The target was N-acetylneuraminate cytidylyltransferase from Cyanobacteriota: MSKSIPGWVYLSVVTNVVLGTTLGLWFLGDRYFTEHLINPPAKQSMAAKAVEKPEIVAQAASMSLGRSLTYQDWVDLLGKEANAMIKKKPDRLIVLAGDSLTLWFPQDLLPTDYNWLNQGISGETTSGLVKRLKLFDQAKPKAIFVMVGINDLLRGKSEQEVLEAQEEIINQLKKSHPKAKIVIQALLPRAKESITTANATQVEALSNDRIFQFNRRLAGLADQAGVEFLDLQPLFSDSEGFLRSELTTDGLHLSTQGYLVWRSAIQTFNQFALR

The starting design was a 68-residue minibinder: MDAEKFERAFERALALFEERRRRINGDDDSEETRRRDIRAFLRILREIVDLALSGDFDFEGIFRRIRR

Predicted complex (target, then binder):
């Protein structure tokens, strides 16, 4: 028996999503100036959650170890974060799994009506993610959002190899989390120009048409597996299909505005699909 | 002009959420309709992103219209 939802709740939700997205995009264009010149305490209030902010946690771990973090060090940190969250026994938990885009999701942009477990690692591939899904087997999330595969494509893996690993991710998640909504997300496009990542040559060589075709096959895979597909690509694409310049810092990674758009899409999914 | 486009997108988003509320209260909330509604809202969200990034967006005009 479902509980009736009052109309004023829907008005409040629509107002928050639509106006919040619009005003956030407009004001975040100026946010860098404010954060670096006038309002450092906003970052300090985020620093009360600094243990969960990946760059600060990574820096502290590197200082404690006396060396740079390896991939396995990151896996160990994610395991500790998952165990801590599991011990909290949260009743409204969402997992974010993936690569650098997931890892750097600003915690202050995540909707506070859920608890969030970030399971991103920079440079991650589909096969690497498969091997560490067990880290959160004991969690009981409402949803698991997965975005991974751009690094596979950048490194020259075939679409078929990447789709096979995506299917394995889906199969393991369905087995370990049969009550969770598994949400496969489209890979984002890359910028047309001004690509300043360390692997800029590889990024420039990867066409957005190839990313688009991969996303169509990924959507089909999700549908056939009975899991959700969140089609982010149109939100992040300009009229030519490239990553919107305002939403990126280096042509591949997201600006704060890019994360606001992504957060808004996740919030939309949550409002329609999660109770 | 931009304010009018935003107002129409906002009204469409409101209508979509109101229709969803009616379906939930009427026990007519299938997976197919839910996925259709998510896609529809994401298209509206794209329009909002386009407007917000265009540089011609009249936030003050929109704000006055919405708050009425």
């Amino acid at each position: 028996m479902s509980k009736s939802i009052p109309g004023w709740v829907y008005l409040s939700v629509v107002t928050n999503v639509v106006l919040g997205t619009t005003l956030g995009l407009w004001f975040l264009g100026d946010r860098y100036f404010t954060e670096h010149l006038i309002n450092p305490p906003a970052k300090q209030s985020m620093a009360a959650k600094a243990v969960e902010k990946p760059e600060i946690v990574a820096q502290a771990a590197s200082m404690s170890l006396g060396r740079s973090l390896t991939y396995q060090d990151w896996v160990d940190l994610l395991g500790k974060e998952a165990n801590a969250m599991i011990k909290k026994k949260p009743d409204r938990l969402i997992v974010l799994a993936g690569d650098s885009l997931t890892l750097w999701f600003p915690q202050d942009l995540l909707p506070t009506d859920y608890n969030w477990l970030n399971q991103g690692i920079s440079g991650e591939t589909t096969s690497g993610l498969v091997k560490r899904l067990k880290l959160f087997d004991q969690a009981k999330p409402k949803a698991i959002f997965v975005m991974v595969g751009i690094n596979d494509l950048l490194r020259g893996k075939s679409e078929q190899e990447v789709l096979e690993a995506q299917e394995e991710i889906i199969n393991q998640l369905k087995k370990s989390h049969p009550k969770a909504k598994i949400v496969i997300q489209a890979l984002l496009p890359r910028a047309k120009e001004s690509i300043t990542t360390a692997n800029a040559t590889q990024v420039e060589a990867l066409s957005n048409d190839r990313i688009f075709q991969f996303n169509r096959r990924l959507a089909g895979l999700a549908d056939q597996a009975g899991v959700e597909f969140l089609d982010l690509q149109p939100l992040f694409s300009d009229s030519e299909g490239f990553l919107r310049s305002e939403l990126t810092t280096d042509g591949l990674h997201l600006s704060t505005q890019g994360y606001l758009v992504w957060r808004s899409a996740i919030q939309t999914f949550n409002q329609f699909a999660l109770r | 002009m931009d304010a009018e486009k935003f107002e129409r997108a906002f009204e469409r988003a409101l209508a979509l959420f109101e229709e969803r509320r009616r379906r939930i209260n009427g026990d007519d909330d299938s997976e197919e309709t839910r996925r259709r509604d998510i896609r529809a809202f994401l298209r509206i969200l794209r329009e909002i992103v386009d407007l917000a990034l265009s540089g011609d967006f009249d936030f003050e005009g929109i704000f006055r219209r919405i708050r009425r």

At the outset, the binder's first helix lay mainly against hydrophobic residues near the target's N-terminus. Its second helix crossed a nonpolar patch including target Leu235, Ala265, Phe269 and Phe272, flanked by the charged Lys181, Glu228 and Arg244. Below, residues numbered above 68 belong to the target, and the rest to the binder unless marked otherwise. All structures and changes in binding were computed, and none was measured.

The first design carried A9G and L14Q and ranked far higher, becoming the working design. Leu14 had rested on target Leu11 and Val14, whereas Gln14 only grazed Gln267, Thr268 and Gln271. The binder shifted, bringing Met1 to Gln257, Phe10 to Ser264 and Glu7 into a salt bridge with Arg263. Position 9 had no lasting contact in either form. The new placement probably explained the gain, but neither edit was tested alone.

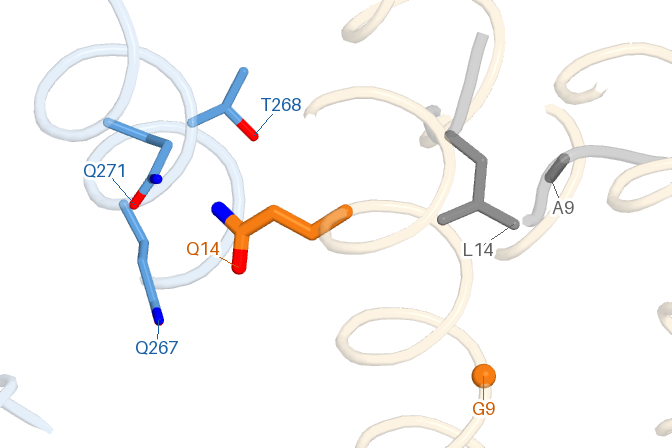
L14Q and A9G with target Gln267, Thr268 and Gln271 in blue, old side chains in gray and new ones in orange, the old binder overlaid on the new pose. Here and below, any dashes link polar atoms that lie close in one sampled model; only those that persist from model to model count as bonds in the text.

With R20K and R34Q, the modelled interaction became much weaker. Lys20 gained a hydrogen bond to the Phe272 backbone, but Gln34 gave up arginine's salt bridge to Glu228 and its close fit against Phe272 and Ala273. The binder also moved, losing the new contacts of Met1, Glu7 and Phe10, which may have been the greater cost.

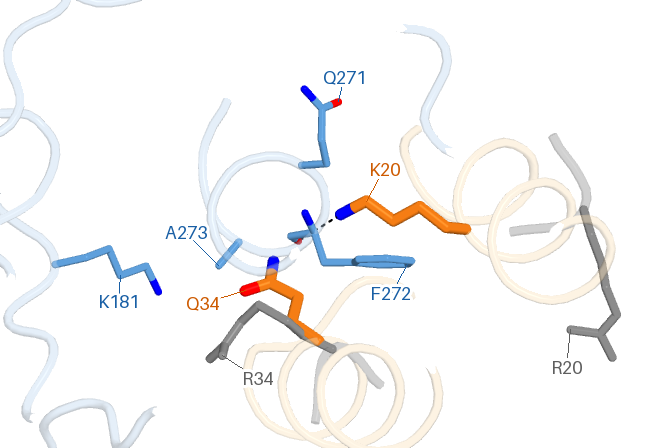
R34Q and R20K near target Lys181, Phe272 and Ala273, the old binder overlaid on the new pose.

A design combining A3S, E7Q, F41L and L45V ranked far lower. Neutral Gln7 could not keep the salt bridge to Arg263. Leu41 still met Thr268 and Phe272, but the shorter Val45 held only Leu235, losing Ser264 and Ala265, and the pose changed. Both the lost charge and the reduced bulk were plausible causes.

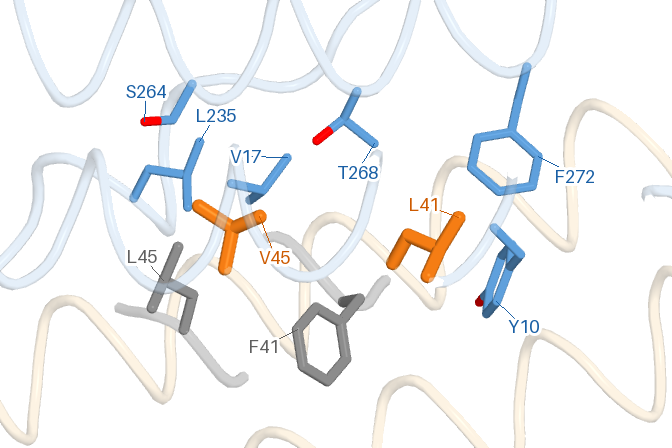
L45V and F41L near target Leu235, Ser264, Thr268 and Phe272, the old binder overlaid on the new pose.

F6I, Q14E, E18N and D50E gave a design predicted to bind much worse. Glu50 preserved the salt bridge to Arg244, but Ile6 lost phenylalanine's contact with Leu260, and positions 14 and 18 lost their faint contacts around Gln271. As the binder shifted, Glu7 also left Arg263, suggesting that the damage lay along the first helix.

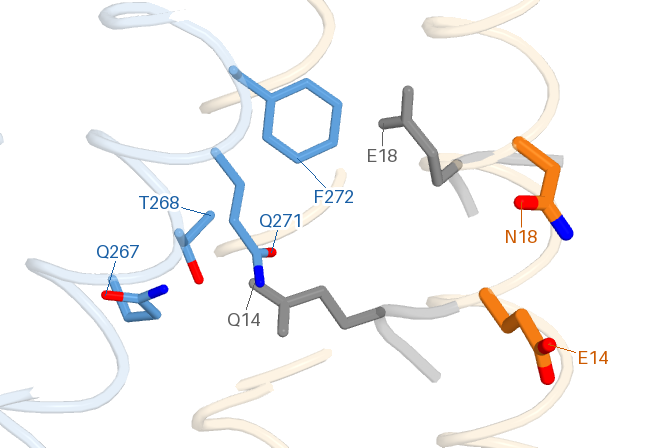
Q14E and E18N beside target Gln267, Thr268, Gln271 and Phe272.

The pair D50S and L53K ranked far lower. Ser50 offered Arg244 a hydrogen bond in place of a salt bridge. Leu53 had lain against Arg244, Glu246 and Leu247, while Lys53 scarcely reached Glu246 despite its complementary charge. The pose held, so these local losses were the likely cause.

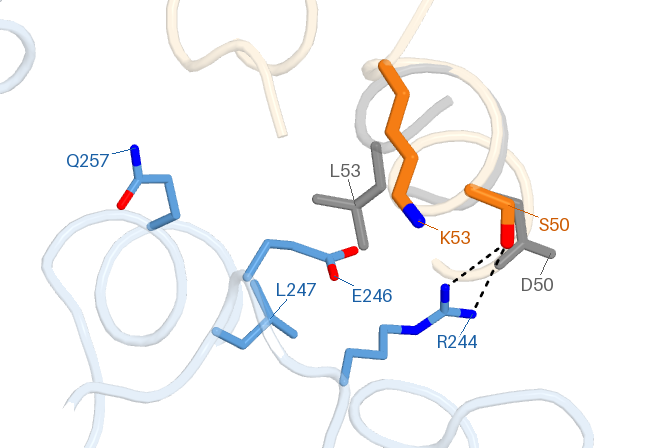
L53K and D50S beside target Arg244, Glu246 and Leu247.

F10Q, I38F, L45A and V49Q together made the modelled interaction far weaker. The edits removed hydrophobic side chains from Ser264, Leu235 and Val261 and enlarged the one facing Phe269 and Phe272. The binder could not be placed reliably, so there were no new contacts to interpret.

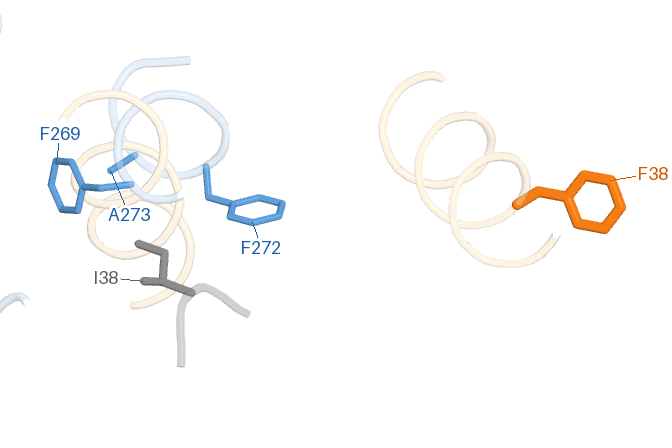
I38F near target Phe269, Phe272 and Ala273, the variant overlaid on the earlier pose.

The design with Q14R, D29N, R34Q and D37T was predicted to bind better and became the working design. Arg14 turned a glancing contact with Gln271 into close packing and hydrogen bonding. Gln34 lost the Glu228 salt bridge but hydrogen-bonded to Lys181, where arginine had put two positive charges close together. Thr37 settled against Phe272, and Asn29 brushed it. Any of these could have helped. R34Q had also appeared in a much poorer design, so its value could not be read apart from its companions.

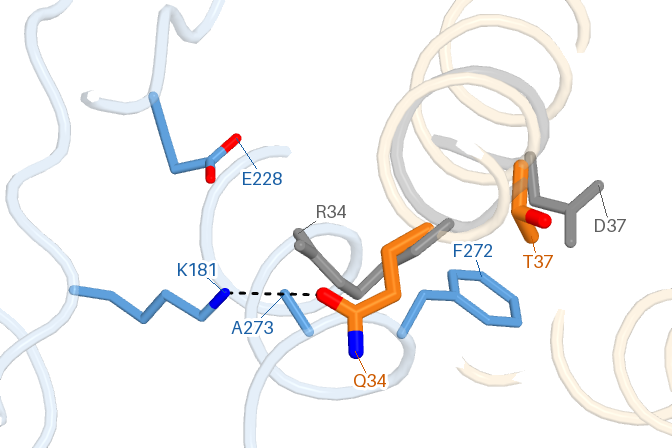
R34Q and D37T beside target Lys181, Glu228, Phe272 and Ala273.

F17M and R46T left the ranking about the same and were not kept. Met17 took over the contact with Phe272. Thr46 lost arginine's hydrogen bond to the Pro234 backbone and most of its contact with Pro234 and Leu235, but also removed a positive charge near Arg244. Those effects may have cancelled.

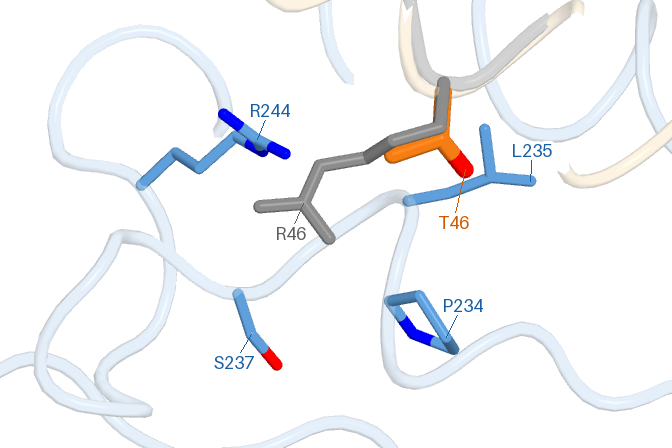
R46T beside target Pro234, Leu235, Ser237 and Arg244.

After F10S, F41W, L45E and L53M, predicted binding was much worse. The binder was displaced: Trp41 lay against Gln257 and Val261 instead of Thr268 and Phe272, Met53 left Arg244 and Glu246, and Ser10 had no stable partner. Glu45 hydrogen-bonded to Ser264 but lost Leu235 and Ala265. A charge and a larger ring may have fitted the original nonpolar patch poorly.

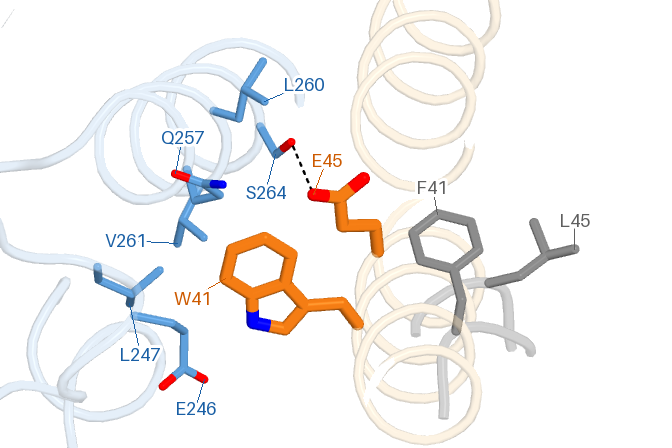
L45E and F41W near target Gln257, Val261 and Ser264, the old binder overlaid on the new pose.

R14L and Q34R restored two starting residues with little change in predicted binding, and the working design stayed as it was. Leu14 exchanged hydrogen bonding for nonpolar contact with Gln271 and Phe272. Arg34 regained the Glu228 salt bridge along with its unfavorable proximity to Lys181. Leucine was thus acceptable at position 14 here, which cautioned against crediting the first gain simply to its removal.

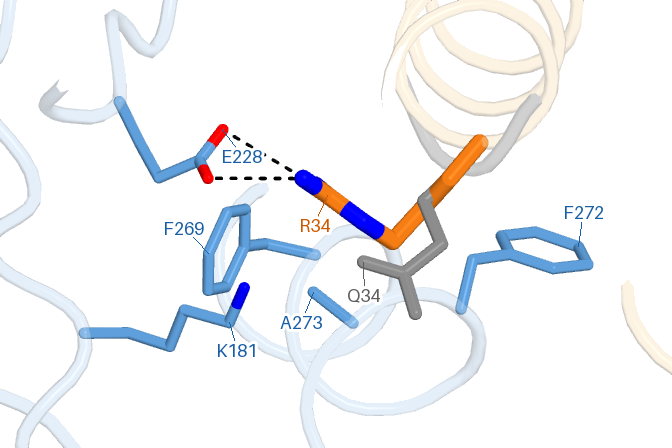
Q34R beside target Lys181, Glu228, Phe272 and Ala273.

A design with F17M and D58N ranked about level and was not carried forward. Methionine again covered Phe272, and position 58 had no persistent contact before or after. Position 17 therefore seemed not to need an aromatic ring.

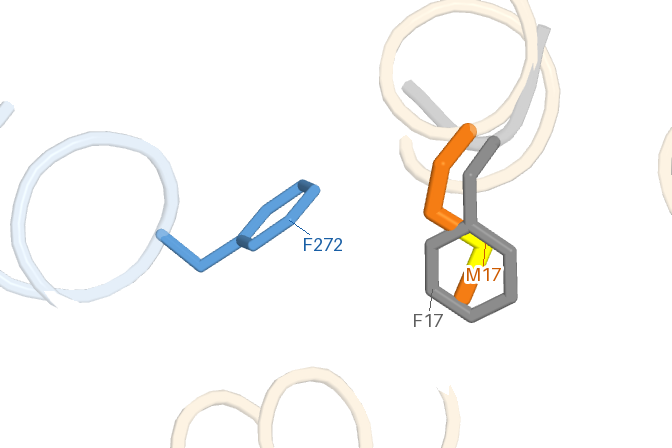
F17M beside target Phe272.

E11K and L45R weakened the modelled interaction greatly, and no dependable placement emerged. Glu11 had only skimmed Gln267, whereas Leu45 had nestled among Leu235, Ser264 and Ala265. A long, charged side chain in that largely nonpolar space was the likelier cause, although the charge reversal at position 11 could have contributed.

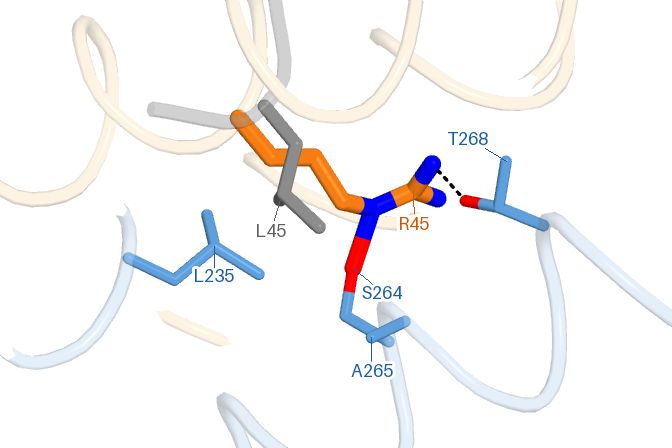
L45R with target Leu235, Ser264, Ala265 and Thr268.

The combination of F6R, R14Y, F17Y and L53G ranked far lower. In the altered pose, Arg6, Tyr14 and Tyr17 found no steady partners, giving up Leu260, Ser264, Gln271 and Phe272 between them. Gly53, lacking a side chain, kept only a trace of contact with Glu246. The first helix appeared to have lost its hold, though no single edit could be blamed.

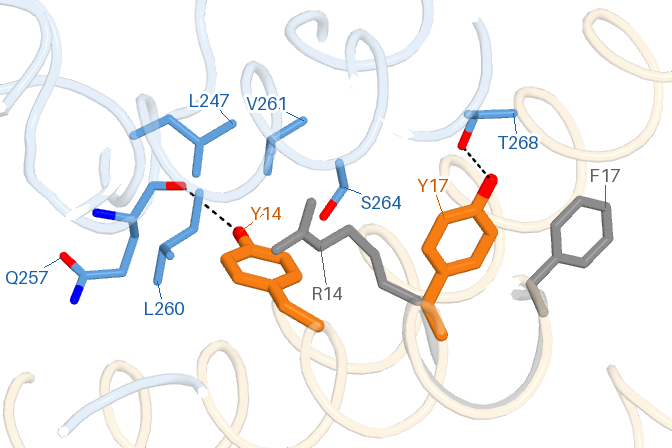
R14Y and F17Y with target Leu260, Val261, Ser264 and Thr268, the old binder overlaid on the new pose.

With E18M, F41Q, L42A and L53I, the design was predicted to bind much worse. Met18 pressed closer to Gln271 and Phe272, and Ile53 kept leucine's partners. Gln41 still met Thr268 and Phe272 and added a hydrogen bond to the Thr268 backbone, but Ala42 no longer reached Ala265 or Thr268. The new contacts apparently could not replace hydrophobic bulk at the center.

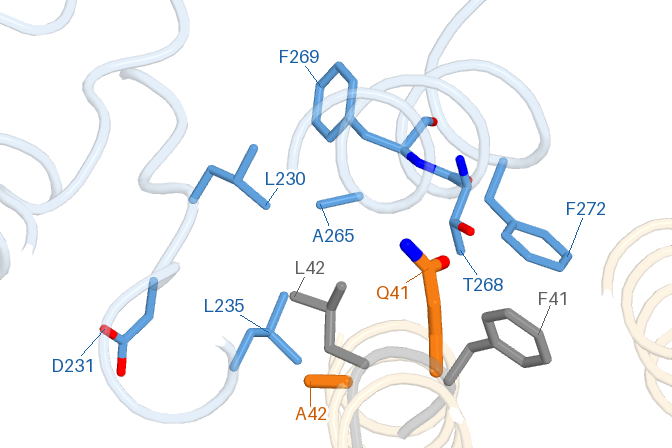
F41Q and L42A beside target Ala265, Thr268, Phe269 and Phe272.

The best design overall was the seventh, which ranked far above the start and differed from it by A9G, L14R, D29N, R34Q and D37T: MDAEKFERGFERARALFEERRRRINGDDNSEETQRRTIRAFLRILREIVDLALSGDFDFEGIFRRIRR

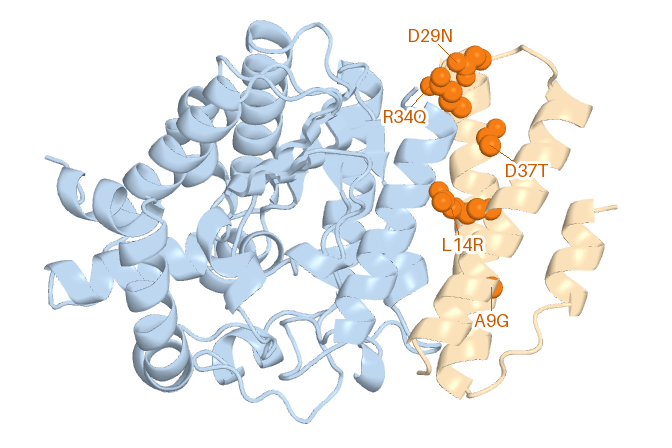
The final complex, with the target pale blue, the binder pale orange and side chains that differ from the start as orange spheres.

In this confidently modelled interface, the predictions favored a hydrophobic stripe on the binder's second helix: Ile38 and Phe41 against target Phe272, Leu42 against Ala265 and Thr268, Leu45 against Leu235, and Val49 against Val261. Every design that shrank this stripe or made it polar ranked far lower, although each carried several edits. At one end, the predictions favored acidic Asp50 and aliphatic Leu53 beside target Arg244.

They also favored a first helix seated along the target helix running from Gln257 to Phe272, held by Met1, aromatic Phe6 and Phe10, and acidic Glu7 opposite Arg263. There was more freedom elsewhere: in the combinations tried, position 14 accepted arginine or leucine, 17 phenylalanine or methionine, 34 glutamine or arginine, and 46 arginine or threonine. The changes to avoid, by these predictions, were a charged or small residue at 45, loss of hydrophobic bulk at 41 and 42, and edits that pulled the first helix away from Arg263 and Ser264.